Reading a nanobody interface on a carboxymuconolactone decarboxylase-like protein

The starting design is a 116-residue nanobody set against a mostly helical surface of its target, a bacterial carboxymuconolactone decarboxylase-like domain-containing protein. Every structure and binding effect here is computed, not measured.

Target sequence: MDKHDSELPKTFVAFSDRFPELQEAHQQLGKALADAGPLDEKSRALVKLGVCVGAGRESALKSHVRRSLELGLTREEIEHALVLGMNSIGFPATVAAWQWAQEALSQK

Starting nanobody: QLQLVESGGGLVQAGGSMRLSCAASGSFSSVYMGWHRQAPGKQRELVAAIEYDKTDYDDSVKGRFTISRDNTKNTVYLQMNSLKVEDTAVYYCARVIYGDGWRLYWGQGTQVTVSS

Predicted structure:
């Protein structure tokens, strides 16, 4: 059973093609969020990793781990961001996210 | 910023073969590289895609079309064999790039016409 089908890139493409004005607005929002304050790209990536852990979004988390590696963040920095919120979201959710991240960290 | 340029389309007789190419201007990590097509009066539909290194094909093209990639040229290909008149459409390449979120880019399209 593929319980993450809604997180697949092809689903994102189909949704965006169906609702092109929403996709345009989404892209503009992303740009505005990146420009809204002083955090550099590495810092924003670490914040997004923490958000993905809390939201329990496997596909998004893996994508952000891969992006973080491309930005030059180290495995240690990425793993620290993944576990940092354990006292807010709990141990089982944190371990699940950490396990998902191992898959992306091992891919090259 | 990312630009996608399709090439390789044209006129071909039914039963023939054709290869489409999609070159990207820039070095970006992709979570999705795909070919879509739009026939006159129809909605754009998925033909073939590579998602996280896994291939996916529409049932109507399985066994006839093959998607592949050349990372050194930042290019994605669609090999189309045993072409049918029903394959006539404008073919678009698409990419989803990950950064602060997923970003979708489309090419401008290349016409493929299959004559009987």
């Amino acid at each position: 059973m593929d319980k993450h089908d809604s997180e697949l890139p092809k689903t994102f493409v189909a949704f965006s093609d169906r609702f092109p004005e929403l996709q345009e607005a989404h892209q503009q929002l992303g740009k505005a969020l990146a420009d809204a304050g002083p955090l550099d790209e590495k810092s924003r990536a670490l914040v997004k990793l923490g958000v993905c852990v809390g939201a329990g979004r496997e596909s998004a988390l893996k994508s952000h781990v891969r992006r973080s590696l491309e930005l030059g963040l180290t495995r240690e920095e990425i793993e620290h961001a993944l576990v940092l919120g354990m006292n807010s979201i709990g141990f089982p959710a944190t371990v699940a996210a950490w396990q998902w991240a191992q898959e992306a960290l091992s891919q090259k | 910023q990312l630009q996608l340029v399709e090439s390789g389309g044209g006129l071909v007789q039914a039963g023939g073969s054709m290869r489409l190419s999609c070159a990207a201007s820039g070095s970006f990590s992709s979570v999705y590289m795909g070919w879509h097509r739009q026939a006159p009066g129809k909605q754009r539909e998925l033909v073939a895609a590579i998602e996280y290194d896994k291939t996916d094909y529409d049932d109507s093209v399985k066994g006839r079309f093959t998607i592949s990639r050349d990372n050194t040229k930042n290019t994605v290909y669609l090999q189309m064999n045993s072409l049918k008149v029903e394959d006539t459409a404008v073919y678009y390449c698409a990419r989803v790039i990950y950064g602060d979120g997923w970003r979708l880019y489309w090419g401008q399209g290349t016409q493929v016409t299959v004559s009987s």

Numbering runs sequentially along each chain, not by an antibody scheme. The binder's Val31 and Tyr32 in CDR1 and Glu51, Tyr52 and Asp56 in CDR2 gather around target Pro9 and Lys10. CDR3 lays Trp102 against target Glu7, Leu8, Pro9 and Phe12, and extends Tyr98 to the helix carrying target Ser63, Arg66 and Arg67. From the binder's framework, Arg44 and Trp106 meet target Asp17. Each step modifies the current lead, the best design so far.

Problem: What does Y32L + V96W do, with a smaller side chain in CDR1 and a larger one in CDR3?

Solution: Computed binding goes down. Binder Tyr32 rests on target Pro9, Lys10 and Val13, and Val96 on target Phe12. The variant cannot be placed reliably, so lost ring contact and crowding by tryptophan are only possible explanations.

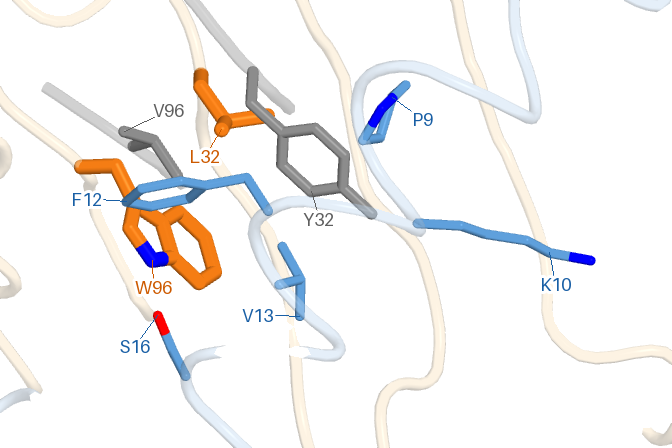
Y32L + V96W near target Pro9, Lys10, Phe12 and Val13, with old side chains gray, new ones orange and target residues blue. In every panel, a dashed line is a polar contact in that particular model; the text goes by what most predictions agree on, which may be fewer bonds.

Problem: How does Y32G + Y52H fare, replacing a tyrosine in both CDR1 and CDR2?

Solution: The pair is predicted to weaken binding. Both tyrosines touch target Pro9, and Tyr52 also meets target Arg66. The new arrangement is uncertain, but glycine and the smaller histidine ring probably cover the proline less well.

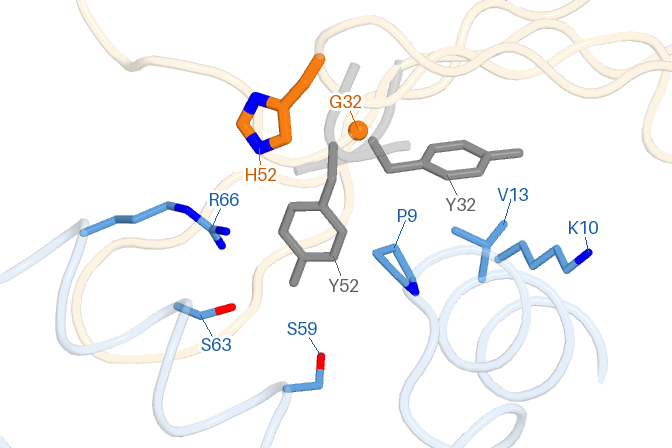
Y32G + Y52H laid onto the earlier pose, beside target Pro9, Lys10 and Arg66.

Problem: What if V31F + Y32V moves the aromatic ring one place along CDR1?

Solution: This is a predicted loss. Binder Val31 touches only target Pro9, whereas Tyr32 also reaches Lys10 and Val13. A ring next door may not replace that reach, though there is no dependable structure to check.

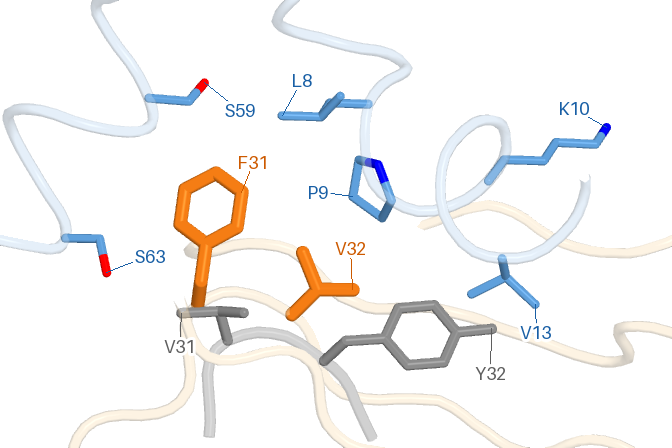
V31F + Y32V with target Pro9, Lys10 and Val13.

Problem: What follows from E51R + D100L, removing acids from CDR2 and CDR3?

Solution: Predicted binding is weaker. Binder Glu51 hydrogen-bonds to the backbone of target Lys10, and the backbone of Asp100 bonds to target Lys48. Arginine beside Lys10 could be repelled, but the pose is unresolved and either substitution may be responsible.

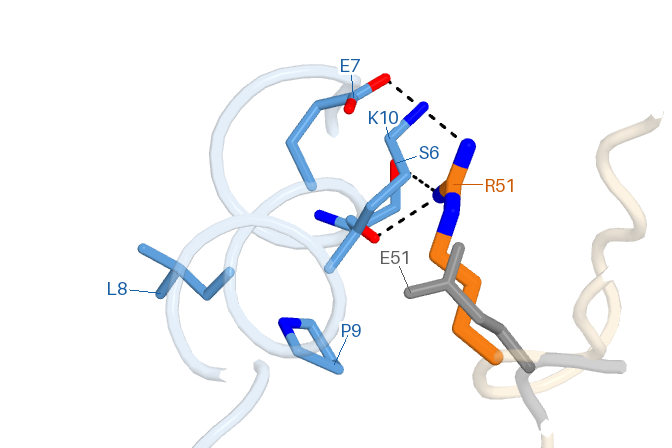
E51R beside target Pro9 and Lys10.

Problem: How does Y98N + D100E perform, shortening one CDR3 side chain and lengthening another?

Solution: Computed binding goes up, and this becomes the current lead. Asn98 gives up the tyrosine's contacts with target Arg66 and Arg67 but hydrogen-bonds to the backbone of Ser63. Glu100 trades the bond to target Lys48 for a salt bridge with the target's Arg44, despite the like charge of target Glu41 nearby. The longer acid's reach may help, but the two effects are not separated.

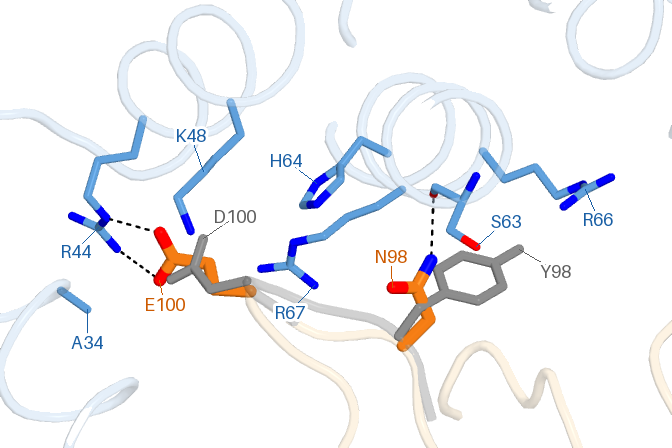
Y98N + D100E among target Arg44, Lys48, Ser63 and Arg66.

Problem: What happens with Y32N + N98Y, which puts an amide in CDR1 and returns tyrosine to CDR3?

Solution: The predicted loss is large. It removes both the Tyr32 ring over target Pro9 and the asparagine bonded to target Ser63, and no trustworthy pose emerges. Since the starting design accommodates Tyr98, suspicion falls partly on Asn32.

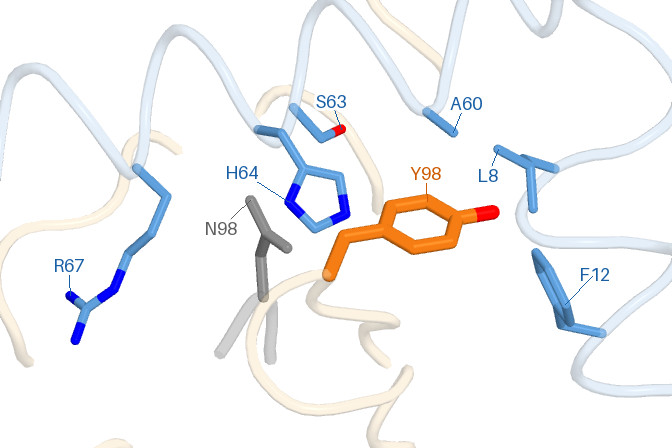
N98Y near target Ser63, His64 and Arg67.

Problem: What does Y52F + N98E do, removing a CDR2 hydroxyl and adding a CDR3 charge?

Solution: It is predicted to strengthen binding, and both substitutions are kept. Phe52 stays against target Pro9 and Arg66, losing the hydrogen bond that Tyr52 has by now formed with Ser63. Glu98 bonds to that serine and makes a salt bridge with target Arg66, a plausible source of the gain.

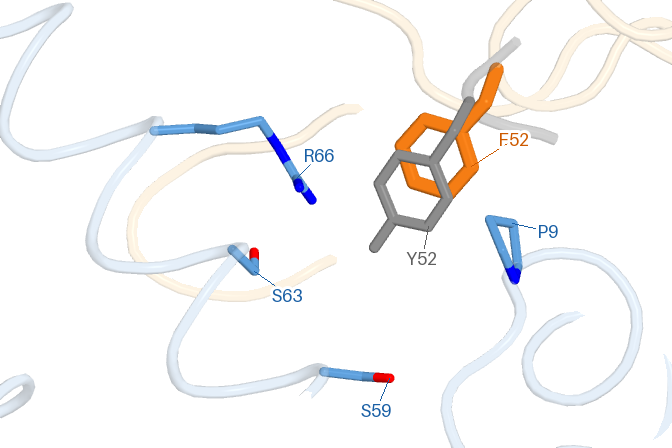
Y52F with target Pro9, Ser63 and Arg66.

Problem: What is the effect of S29E in CDR1?

Solution: It is predicted to be harmful. Binder Ser29 hydrogen-bonds to target Glu70, while Glu29 hardly reaches it. A hydroxyl can donate a hydrogen bond to a carboxylate, whereas a second carboxylate is likely to be repelled.

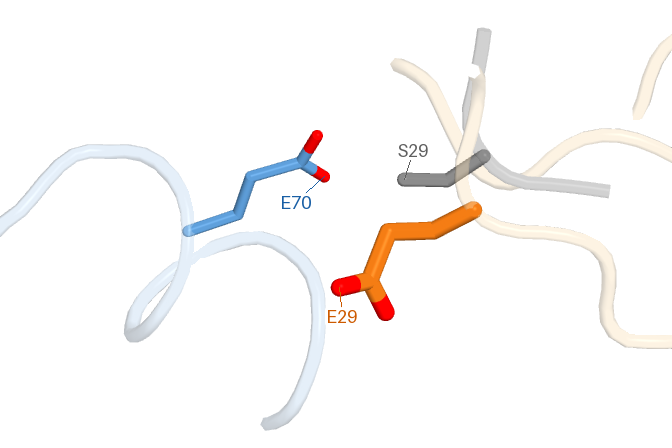
S29E opposite target Glu70.

Problem: How does V31L + G99Y fare, adding bulk to CDR1 and CDR3?

Solution: Computed binding goes down. Where Gly99 only grazes target Arg67, Tyr99 lies against Ser63, His64 and Arg67, but the binder shifts. Residue 31 moves from target Pro9 to Ser59. Binder Glu98 leaves target Ser63 and Arg66 for Arg57, and Glu100 loses its salt bridge. The new contacts apparently do not repay those displaced.

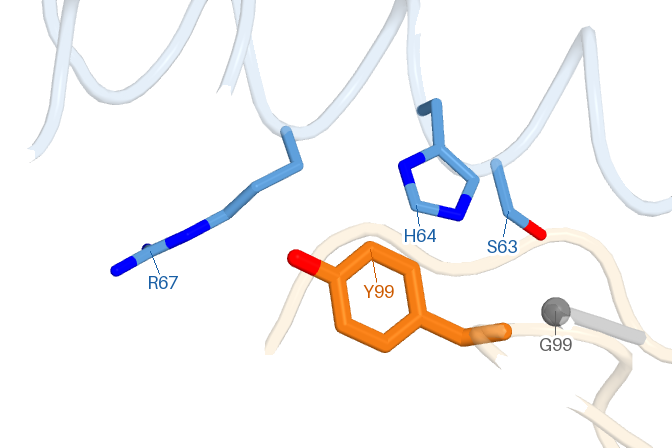
G99Y by target Ser63, His64 and Arg67, with the old binder laid onto the new pose.

Problem: What happens when W102P puts proline into CDR3?

Solution: Predicted binding is weaker. Binder Trp102 spans target Glu7, Leu8, Pro9 and Phe12, and proline retains only Phe12. Its small ring probably cannot cover the same surface.

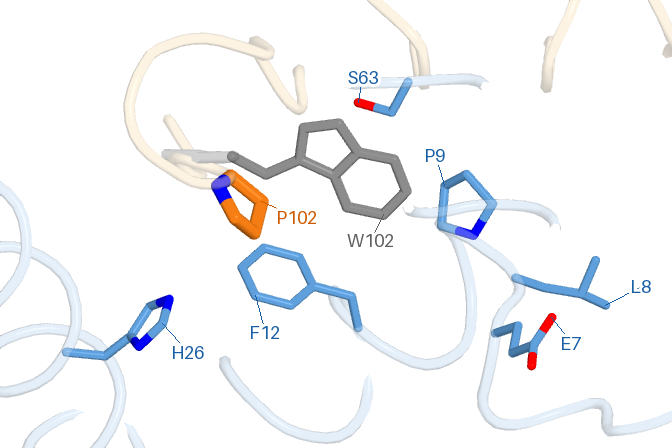
W102P facing target Glu7, Leu8, Pro9 and Phe12.

Problem: What about G99D + W102I, an acid and a branched side chain in CDR3?

Solution: Computed binding goes down sharply, leaving no reliable placement. Isoleucine lacks the broad ring that covers target Pro9 and Phe12, and replacing the glycine near target Arg67 may restrict the loop. Either could contribute.

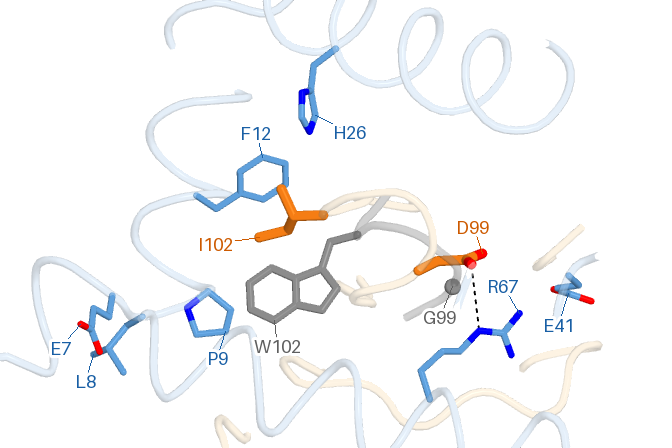
G99D + W102I with target Pro9, Phe12 and Arg67.

Problem: What does R103Y do, exchanging a CDR3 charge for a ring?

Solution: It brings a predicted gain and joins the current lead. Arg103 only brushes target Phe12 and Gln27, whereas Tyr103 settles against His26 and Gln27. Neighbouring binder Trp102 gains a backbone hydrogen bond to target His26 while losing touch with Glu7. The ring seems to seat this stretch of loop on the helix.

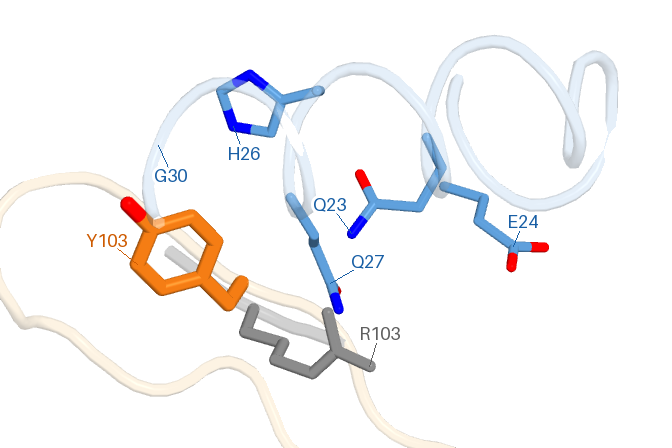
R103Y alongside target His26 and Gln27.

Problem: How does W102L fare, placing leucine beside the binder's new Tyr103?

Solution: It is predicted to weaken binding. Leucine keeps target Phe12 but loses Leu8, Pro9 and the backbone bond to His26. The bond from binder Ser29 to target Glu70 also disappears, suggesting an effect beyond CDR3.

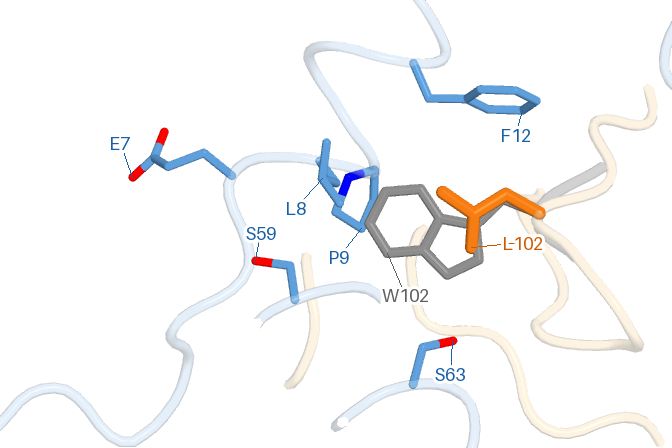
W102L near target Leu8, Pro9 and Phe12.

Problem: And W102F, a different aromatic side chain at the same position?

Solution: Predicted binding is much weaker. Like tryptophan, Phe102 touches target Leu8, Pro9 and Phe12 and bonds through its backbone to His26. The contacts do not explain this result.

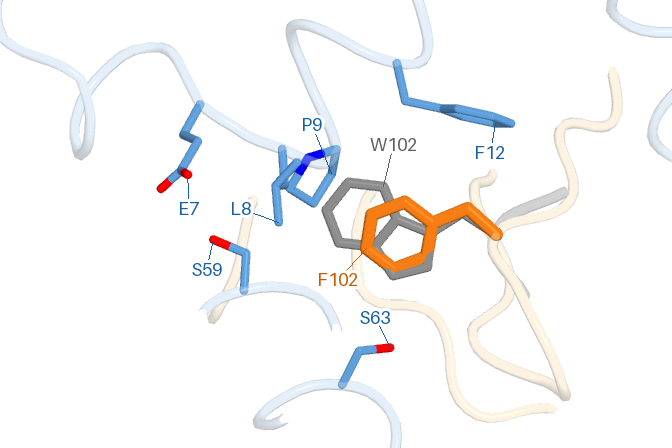
W102F against target Leu8, Pro9 and Phe12.

Problem: What follows when E51V makes a CDR2 position nonpolar?

Solution: The substitution is predicted to be helpful and is carried forward. Val51 loses the hydrogen bond to the backbone of target Lys10 but still lies on Pro9 and Lys10. Elsewhere, binder Phe52 reaches target Met1, Asp56 presses against target Lys10, and Trp102 hydrogen-bonds to target Ser63. A compact side chain may let its neighbours fit more closely.

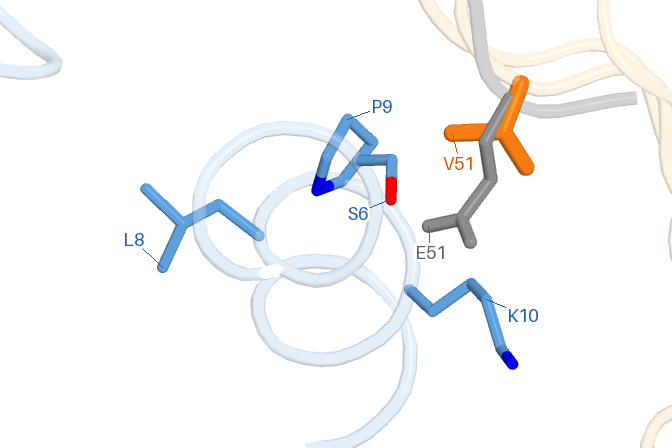
E51V next to target Pro9 and Lys10.

Problem: With Val51 in the binder, what does W102L do in CDR3?

Solution: Computed binding goes down. The backbone bond to target His26 survives this time, as does contact with Phe12, but Leu8, Pro9 and the Ser63 hydrogen bond are lost. This points to the side chain itself as important.

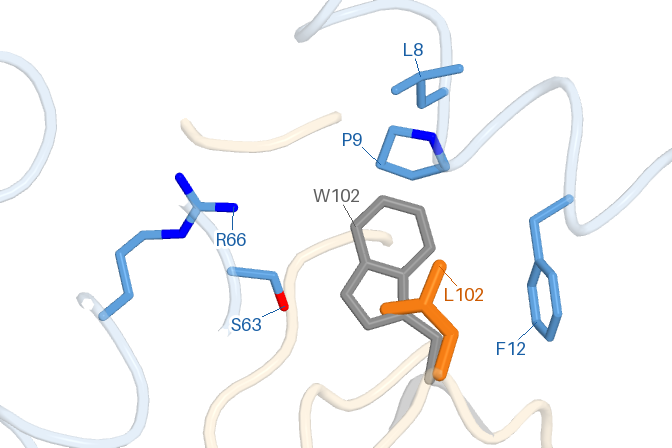
W102L with target Leu8, Pro9, Phe12 and Ser63.

Problem: How does Y32F + D56E perform, dropping a CDR1 hydroxyl and lengthening a CDR2 acid?

Solution: Predicted binding is about the same, so the current lead stays. Phe32 covers target Pro9, Lys10 and Val13 as tyrosine does, suggesting that the ring matters more than the hydroxyl. Glu56 preserves the salt bridge to target Lys10 but approaches the like charge of Glu7.

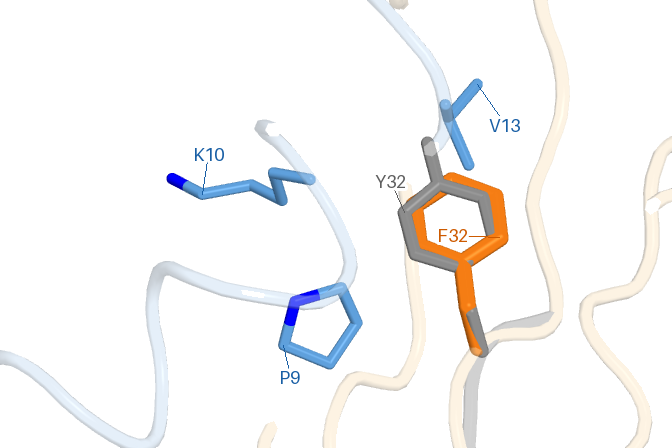
Y32F over target Pro9, Lys10 and Val13.

Problem: What comes of G99Q + Y103S, two polar substitutions in CDR3?

Solution: The result is a large predicted loss. Gln99, like glycine, scarcely meets target Arg67. Ser103 keeps target Gln27 but loses His26, and binder Asp56 sits less closely on target Lys10. The missing ring is a likely cause, although losing glycine's flexibility may also matter.

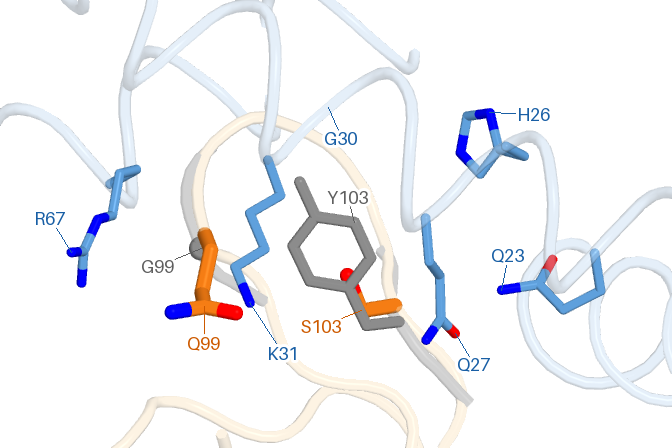
G99Q + Y103S near target His26, Gln27 and Arg67.

Problem: What does Y32G + L104Y do, taking a ring from CDR1 and adding one to CDR3?

Solution: Computed binding goes down steeply. In the current lead, Leu104 touches target Val13 and Gln23 and makes backbone hydrogen bonds to Gln23 and Gln27. Tyrosine might crowd that spot while Gly32 uncovers target Pro9, but the pose is too uncertain to tell.

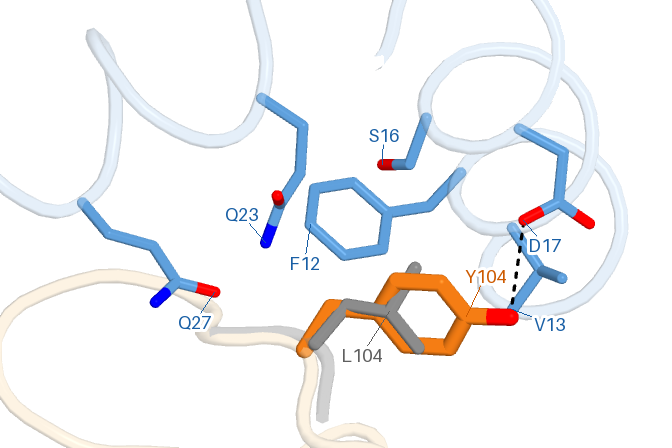
L104Y among target Val13, Gln23 and Gln27.

The best design overall carries E51V + Y52F + Y98E + D100E + R103Y. Its predicted binding is much stronger than that of the start, and its interface is modelled with moderate confidence.

Final nanobody: QLQLVESGGGLVQAGGSMRLSCAASGSFSSVYMGWHRQAPGKQRELVAAIVFDKTDYDDSVKGRFTISRDNTKNTVYLQMNSLKVEDTAVYYCARVIEGEGWYLYWGQGTQVTVSS

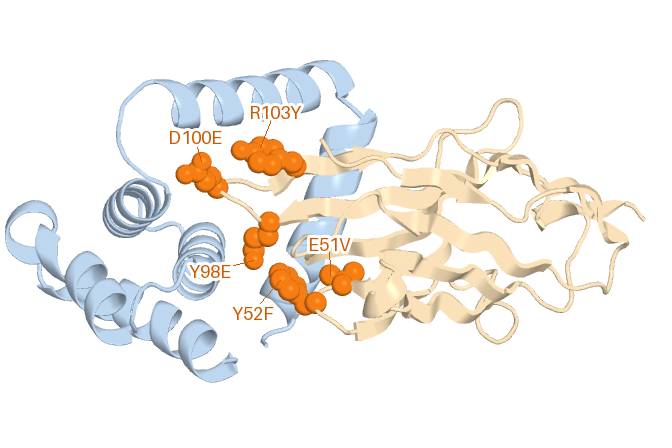
The whole final complex, with the target pale blue, the binder pale orange and side chains that differ from the start as orange spheres.

The predictions favor a binder that covers the target's Leu8, Pro9, Phe12 and Val13 with rings and compact nonpolar groups. That means tryptophan at binder position 102, where even phenylalanine falls well short, tyrosine or probably phenylalanine at 32, a ring at 52 and valine at 51. Binder Tyr103 and Leu104 extend the interface onto target Gln23, His26 and Gln27.

Around this core, the favored designs place acids at binder positions 56, 98 and 100, facing target Lys10, Arg66 and Arg44 respectively, although each was changed only in pairs. Opposite target Glu70, they keep a small hydrogen-bond donor at binder position 29. The predictions argue against an acid there and against replacing Trp102. On the less direct evidence of paired substitutions, they also discourage removing the ring at 32 or adding a side chain to Gly99.